# Nanobody variants against methylated-DNA--protein-cysteine methyltransferase

The target is methylated-DNA--protein-cysteine methyltransferase from Bacteria division TA06, possibly one domain of it.

Target sequence: MRIYVSTHETAMGTVPLAATSRGLVRMGLPGCDPAEFVAALERDLGATPVEDDSQFRQIRGELDRYFAGERVEFATPVHILEGTPFQQRVWQELRKIPHGRVASYGEIASRIDKPGACRAVGQANRRNPIAIVIPCHRIVAGDGGLGGFGAGQDLKVRLLGLEGVEVRGGRLIGSRSGGRAG

Starting nanobody, numbered sequentially along the chain: QVQLQESGGGLVQTGGSLRLSCKASGRTSNIEPTAWSRQAPGKQREFVASIESASGKTYYSGSVKGRFTVSRDNAKETVYLQMNDLKPEDSAVYYCAAYFYSSSGGTTVYRIYWGRGTQVTVSS

The predicted pose of the binder on its target:
């Protein structure tokens, strides 16, 4: 199985990308070191990737619009090669959270029929292989808090801000409606 | 209210050069233009280049890397885009952007402010 890699530059930094012919397999957050991204991909997936910019035209256009602040529903296919069945269920439910909307850890746990599993949902969210497309930044605590402390809180606020979601006192404000009636 | 003003666009022949500039006006104490995007007719807006205010680190789309240079004059609060070896596919309206981030009074705000755009037309 051939894995392709490239990078996409944004105003928030470099986004490393990996895909097979079936879709994205990994994508880093802005500022992720591309050399470390490739090394981890080789170690974890056991393949030597090939650089090929042509595999990423669709996601590049989507990322450009996203980082410009546009509402984007990512249509680029994904090809999940990792994670336990539980983790993969979590990531599938995260993908259903619309742009500009959030869901709580408890809501995600309930959607996968494991309502007591908030902590495990959080752990699965941390192991998300495809940042932004699987919107790990859209999951929050039930009280509206951003969730646990992490090196990603500043970036999480910026990504939510692109989507029109603002934060006050470590809690969300001004969240836009959209999800369920959607 | 924040306004961004681009200048320096125009008509140029293939292989030519242009230098765009962008300056913020209004209530600008935390608003610094740092980035460029462009939109050609019938196409979606695409990222061109950016520069980090503090570090000076630069980022370029693959389509312009090696030909365009983004820079800032911090004293003038102006971002520039030097465009060399221009090609017909570079024809577009070029927009500057300022990425505003503030955590004042316990409220954290992140917003994008866009300029009005300047037309660049590269003739074959």
């Amino acid at each position: 199985m051939r894995i392709y890699v490239s990078t996409h530059e944004t105003a928030m930094g470099t986004v490393p990308l990996a895909a097979t012919s079936r879709g994205l397999v990994r994508m880093g957050l802005p500022g992720c070191d591309p050399a470390e991204f490739v090394a981890a991909l080789e170690r974890d997936l056991g393949a030597t990737p090939v650089e090929d910019d042509s595999q990423f035209r669709q996601i590049r256009g989507e990322l450009d619009r996203y980082f410009a602040g546009e509402r984007v529903e990512f249509a680029t296919p994904v090809h999940i090669l990792e994670g336990t069945p539980f983790q993969q269920r979590v990531w599938q439910e995260l993908r259903k959270i619309p742009h500009g909307r959030v869901a709580s850890y408890g809501e995600i746990a309930s959607r996968i029929d494991k309502p007591g599993a908030c902590r495990a949902v959080g752990q699965a969210n941390r192991r998300n292989p495809i940042a932004i497309v699987i919107p790990c930044h859209r999951i929050v605590a039930g009280d509206g808090g951003l969730g646990g402390f992490g090196a990603g809180q500043d970036l999480k606020v910026r990504l939510l801000g692109l989507e029109g979601v603002e934060v006050r006192g470590g809690r969300l404000i001004g969240s836009r409606s959209g999800g369920r009636a959607g | 209210q924040v306004q961004l003003q681009e200048s320096g666009g125009g008509l140029v022949q293939t292989g030519g050069s242009l230098r765009l500039s962008c300056k913020a006006s209004g209530r600008t104490s935390n608003i610094e233009p740092t980035a460029w995007s462009r939109q050609a007719p019938g196409k979606q807006r695409e990222f061109v280049a950016s520069i980090e205010s503090a570090s000076g680190k630069t980022y370029y789309s693959g389509s312009v890397k090696g030909r365009f240079t983004v820079s800032r004059d911090n004293a003038k609060e102006t971002v520039y885009l030097q465009m060399n070896d221009l090609k017909p596919e570079d024809s577009a309206v070029y927009y500057c952007a300022a990425y505003f981030y503030s955590s004042s009074g316990g409220t954290t705000v992140y917003r994008i402010y866009w300029g009005r755009g300047t037309q660049v037309t590269v003739s074959s």

Nothing was measured at the bench: all structures and effects on binding are a model's predictions.

Variant 1. Y99L made predicted binding far weaker than in the starting design. In the binder's CDR3, Tyr99 had rested against the target's Ala11 and hydrogen-bonded to the backbone of its Phe67. Leucine is shorter and has no hydroxyl, which may explain why the model found no reliable placement for the nanobody. The edit was dropped.

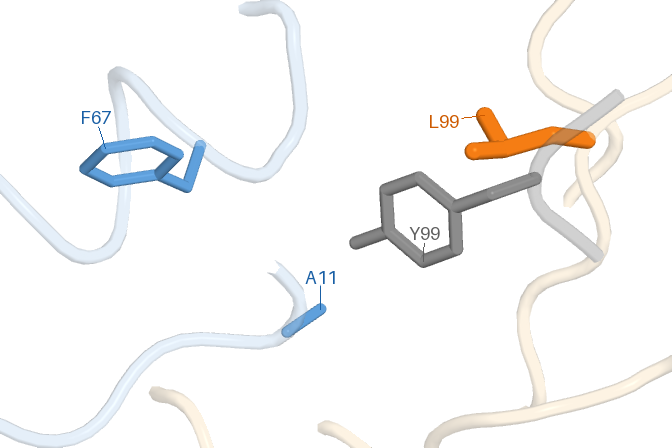
Y99L overlaid on the earlier design's pose near target Ala11 and Phe67, with the old side chain gray, the new one orange and target residues blue. Dashes in these pictures mark polar contacts in a single prediction; the text goes by what most predictions agree on, which may be fewer bonds.

Variant 2. With R111K, computed binding went down, and the starting design remained the running best. Arg111 in CDR3 had formed a salt bridge with the target's Glu166, whereas lysine held no lasting contact despite its equal charge. The binder's framework Trp114 also lost its hydrogen bond to the backbone of target Ala68.

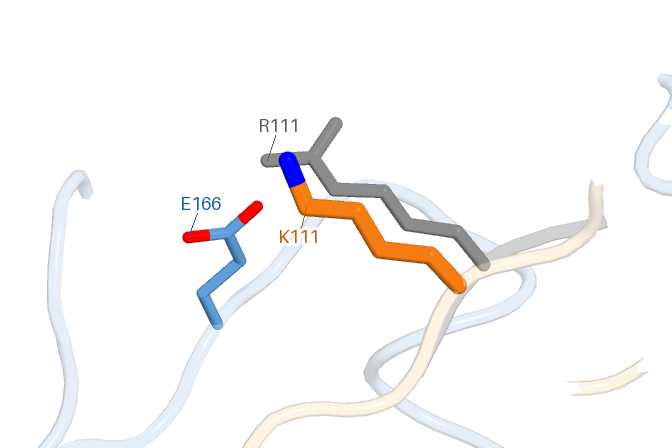
R111K beside target Glu166.

Variant 3. T108S gave a better predicted binder and became the running best. Thr108 in CDR3 had touched the target's Val157 and made a backbone-to-backbone hydrogen bond with its strand residue Val167. Serine, smaller by a methyl group, kept the bond but left Val157. These contacts do not explain the gain.

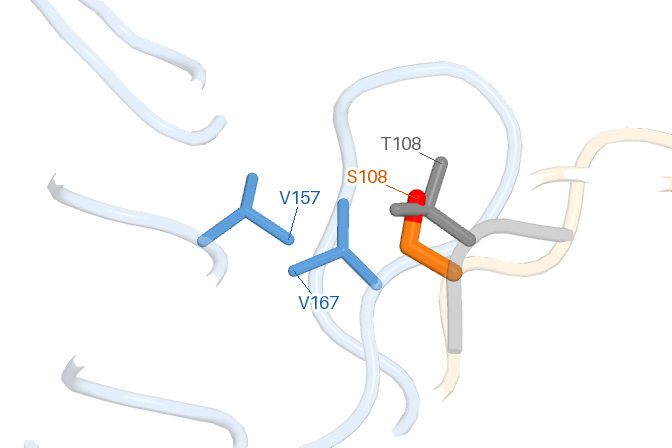
T108S with target Val157 and Val167.

Variant 4. R111K, now made alongside Ser108, was again less likely to bind, by the model, and was discarded. The salt bridge to the target's Glu166 disappeared once more. Elsewhere, binder Thr107 met target Arg168, while binder Tyr101 moved off target Arg158. The repeat suggests that charge alone was insufficient, and that arginine's longer reach and broad guanidinium group mattered.

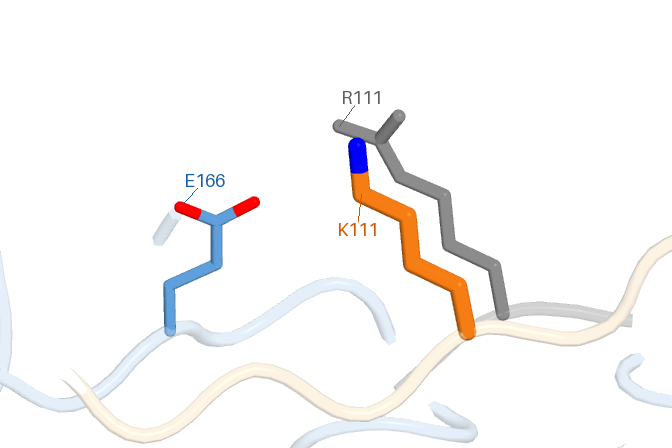
R111K and the target's Glu166.

Variant 5. V109N sent computed binding sharply down and was not kept. Val109 in CDR3 had no persistent contact with the target, yet with asparagine the complex could not be modelled with confidence. No lost contact accounts for this. Valine favors an extended backbone, so it may have held its neighbors in position.

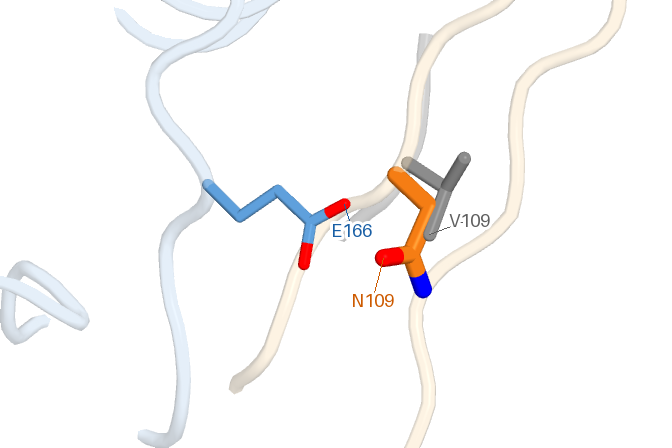
V109N overlaid on the earlier design's pose, near target Glu166.

Variant 6. Y110V produced a much poorer predicted binder, leaving the running best unchanged. The ring of CDR3 Tyr110 had lain against the target's loop residue Met12 and helix residues Arg158, Gly161 and Leu162. Valine reached only Gly161, probably being too small to cover this surface. Binder Tyr101 also lost its hydrogen bond to target Asp154. A new salt bridge from binder Lys65 to target Glu9, and contact between binder Thr107 and target Arg168, did not compensate.

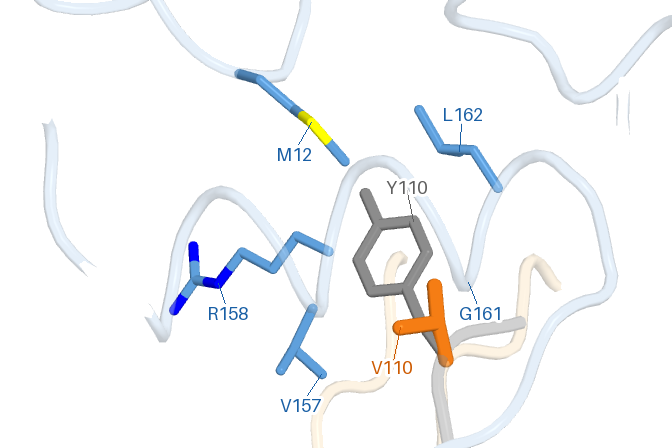
Y110V among target Met12, Val157, Arg158, Gly161 and Leu162.

Variant 7. Y110F strengthened predicted binding and joined Ser108 in the running best. Phenylalanine stayed against the target's Arg158, Gly161 and Leu162 but no longer touched Met12, and binder Thr107 gained contact with target Arg168. Tyrosine's hydroxyl had shown no hydrogen bond to the target, so removing it may have spared an unpaired polar group a largely nonpolar setting while preserving the ring.

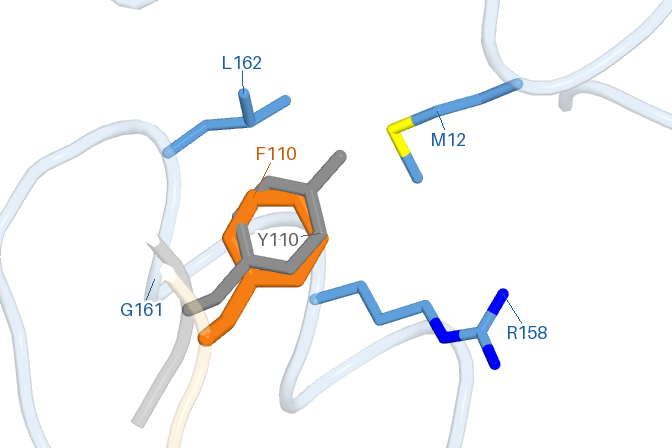
Y110F among target Met12, Arg158, Gly161 and Leu162.

Variant 8. Y99R left the nanobody far less likely to bind, by the model, and was set aside. No dependable pose emerged once tyrosine's contacts with the target's Ala11 and Phe67 were at stake. Arginine can donate hydrogen bonds, but a flexible, charged chain was probably a poor substitute for a rigid ring beside these nonpolar residues.

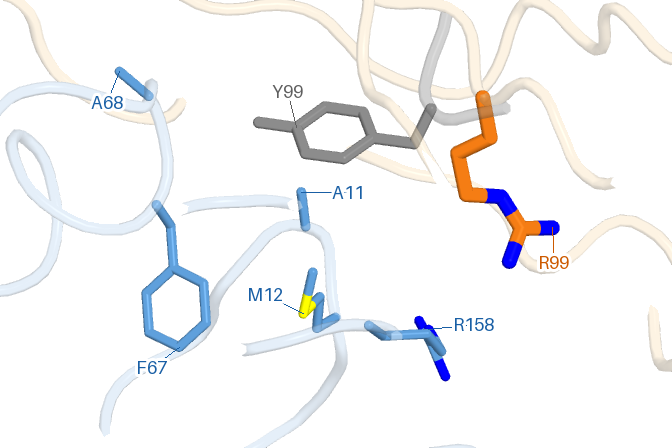
Y99R with target Ala11, Met12, Phe67, Ala68 and Arg158.

Variant 9. Under Y99D, predicted binding was also much weaker, so Tyr99 stayed. The model again could not settle on a docking arrangement. Aspartate is too short to copy tyrosine's reach to the backbone of target Phe67, and offers little nonpolar surface to target Ala11. Neither charge appeared to suit the position.

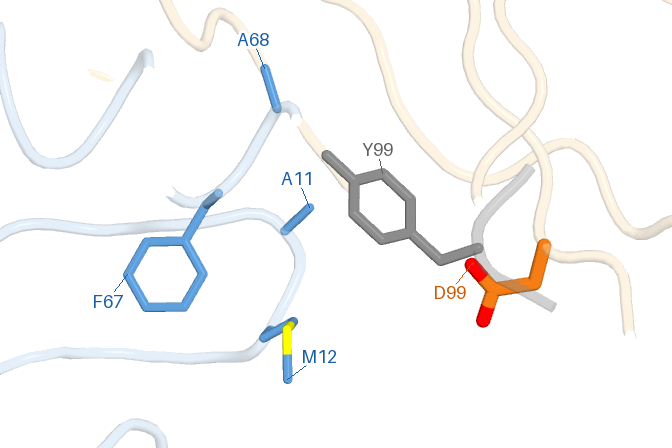
Y99D overlaid on the earlier design's pose, with target Ala11, Met12, Phe67 and Ala68.

Variant 10. F110L lowered computed binding greatly and was not carried forward. Leucine touched the same target residues as phenylalanine: Arg158, Gly161 and Leu162. However, binder Tyr101 lost its hydrogen bond to target Asp154, and binder Ile112 parted from target Ala68. Together with the valine result, this suggests that a flat aromatic ring seated CDR3 against the helix in a way that branched aliphatic side chains could not.

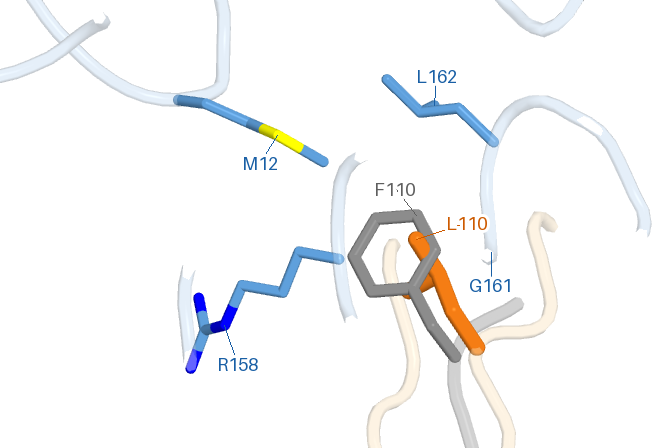
F110L among target Met12, Arg158, Gly161 and Leu162.

Variant 11. G106F left predicted binding about the same, and the running best kept glycine. This CDR3 position hydrogen-bonded to the target's loop residue Gly169, backbone to backbone, both before and after the edit. The added ring found no partner on the target, and binder Thr107 lost contact with target Arg168 at no evident cost.

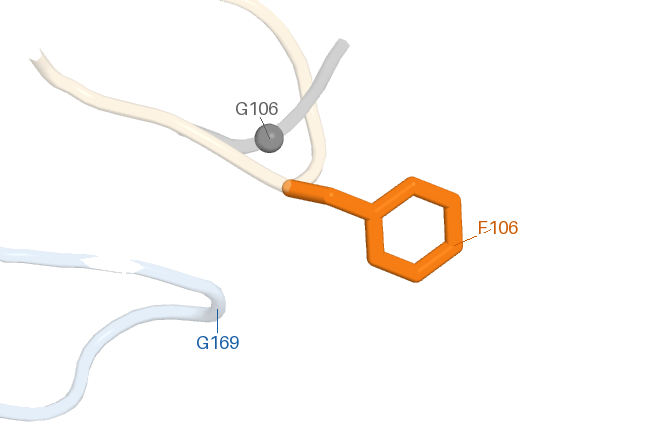
G106F beside target Gly169.

Variant 12. Y99W was a far poorer predicted binder than the running best and was dropped. Tryptophan kept contact with the target's Ala11 and added Met12, but gave up the hydrogen bond to Phe67. Binder Tyr60 lost its backbone hydrogen bond to target Glu9, and binder Tyr101 left target Arg158, although binder Trp114 gained a bond to the backbone of target Ala68. Aromatic character alone was apparently not enough: all the substitutions here pointed to a need for tyrosine's particular shape and hydroxyl.

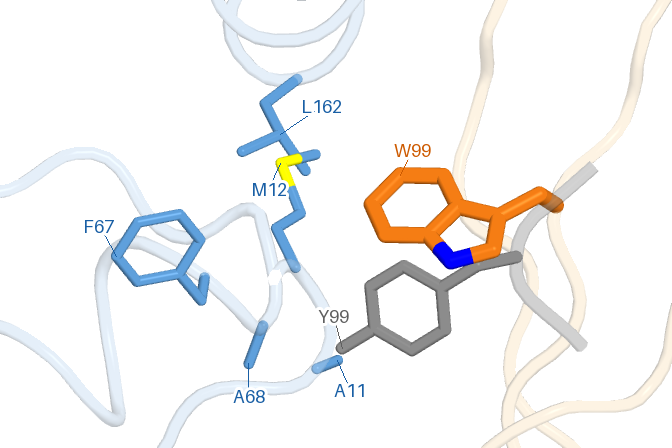
Y99W with target Ala11, Met12, Phe67, Ala68 and Leu162.

Variant 13. G106N made no clear difference to computed binding and was not adopted. Asparagine preserved the backbone hydrogen bond to the target's Gly169, pressed against that residue and added a backbone bond to target Gly170. As with phenylalanine, the side chain seemed to matter little at a position that worked through its backbone.

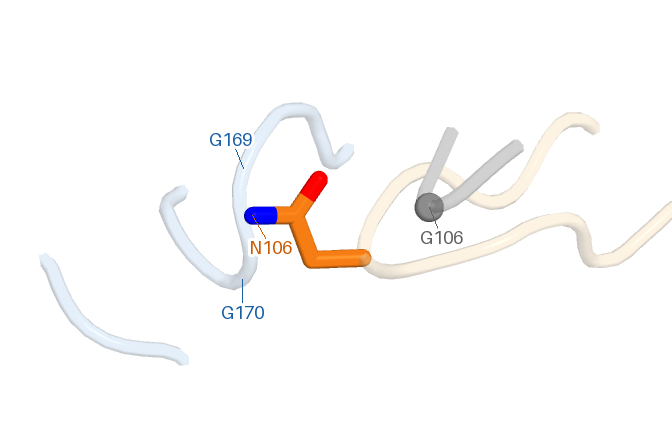
G106N beside target Gly169 and Gly170.

Variant 14. S108T, restoring the original residue with Phe110 now present, was about as likely to bind, by the model, so serine stayed. Threonine touched the target's Val157 and Val167 and retained the backbone bond to Val167. Serine's earlier advantage did not reappear, so it may have depended on the residue at binder position 110 and was no general rule.

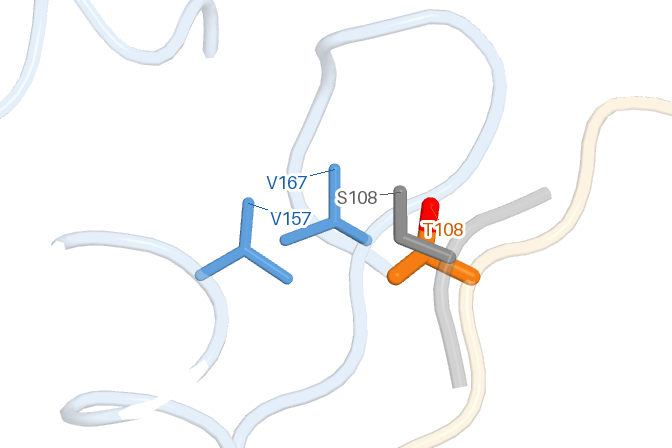
S108T with target Val157 and Val167.

Variant 15. With S108E, predicted binding was essentially unchanged, as was the running best. Glutamate kept the backbone bond to the target's Val167 and leaned on its Val157. Binder Phe110 gained contact with target Met12, and binder Trp114 bonded to the backbone of target Ala68. Binder Tyr101 lost its bond to target Asp154, so that loss alone probably did not explain the large drops at position 110.

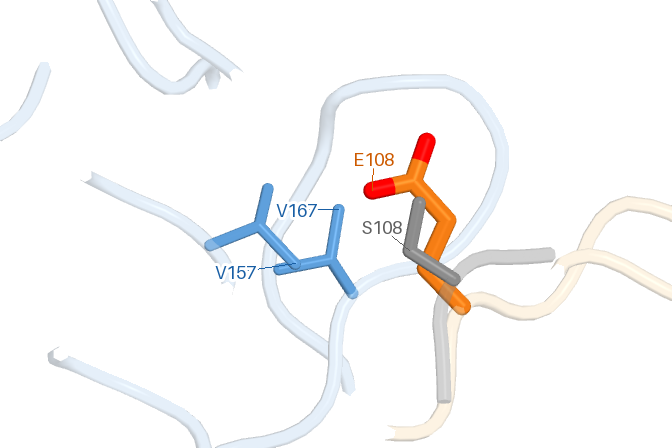
S108E with target Val157 and Val167.

The best design overall was T108S+Y110F, a far better predicted binder than the start, with a confidently modelled interface.

Final sequence: QVQLQESGGGLVQTGGSLRLSCKASGRTSNIEPTAWSRQAPGKQREFVASIESASGKTYYSGSVKGRFTVSRDNAKETVYLQMNDLKPEDSAVYYCAAYFYSSSGGTSVFRIYWGRGTQVTVSS

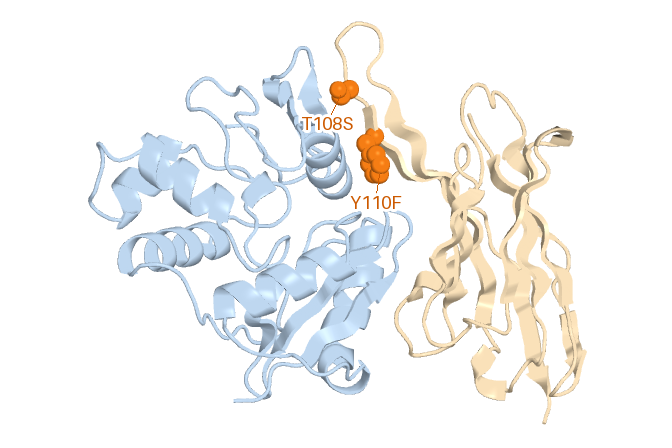
The final complex, with the target pale blue, the binder pale orange and the side chains that differ from the start as orange spheres.

Against this target, the predictions favored aromatic residues at key CDR3 positions: tyrosine at 99, against target Ala11 and bonded to the Phe67 backbone, and phenylalanine at 110, over the target helix at Arg158, Gly161 and Leu162. They disfavored aliphatic, charged or bulkier replacements at 99, and valine or leucine at 110. They also preferred valine to asparagine at 109 and arginine to lysine at 111, although the salt bridge to target Glu166 was not among the final design's contacts.

Binder positions 106 and 108 paired with the target backbone at Gly169 and Val167 and tolerated varied side chains, with extra contacts bringing no predicted gain. The remaining interface was never edited, so its preferences stayed unknown. It included binder Phe47, Ser50, Tyr59 and Tyr60 along target residues 9 to 13, binder Tyr101 at target Asp154 and Arg158, and binder Ile112 and Trp114 at target Ala68. Binder Glu46 also remained close to the like charge of target Asp64, a possible liability that was not tested.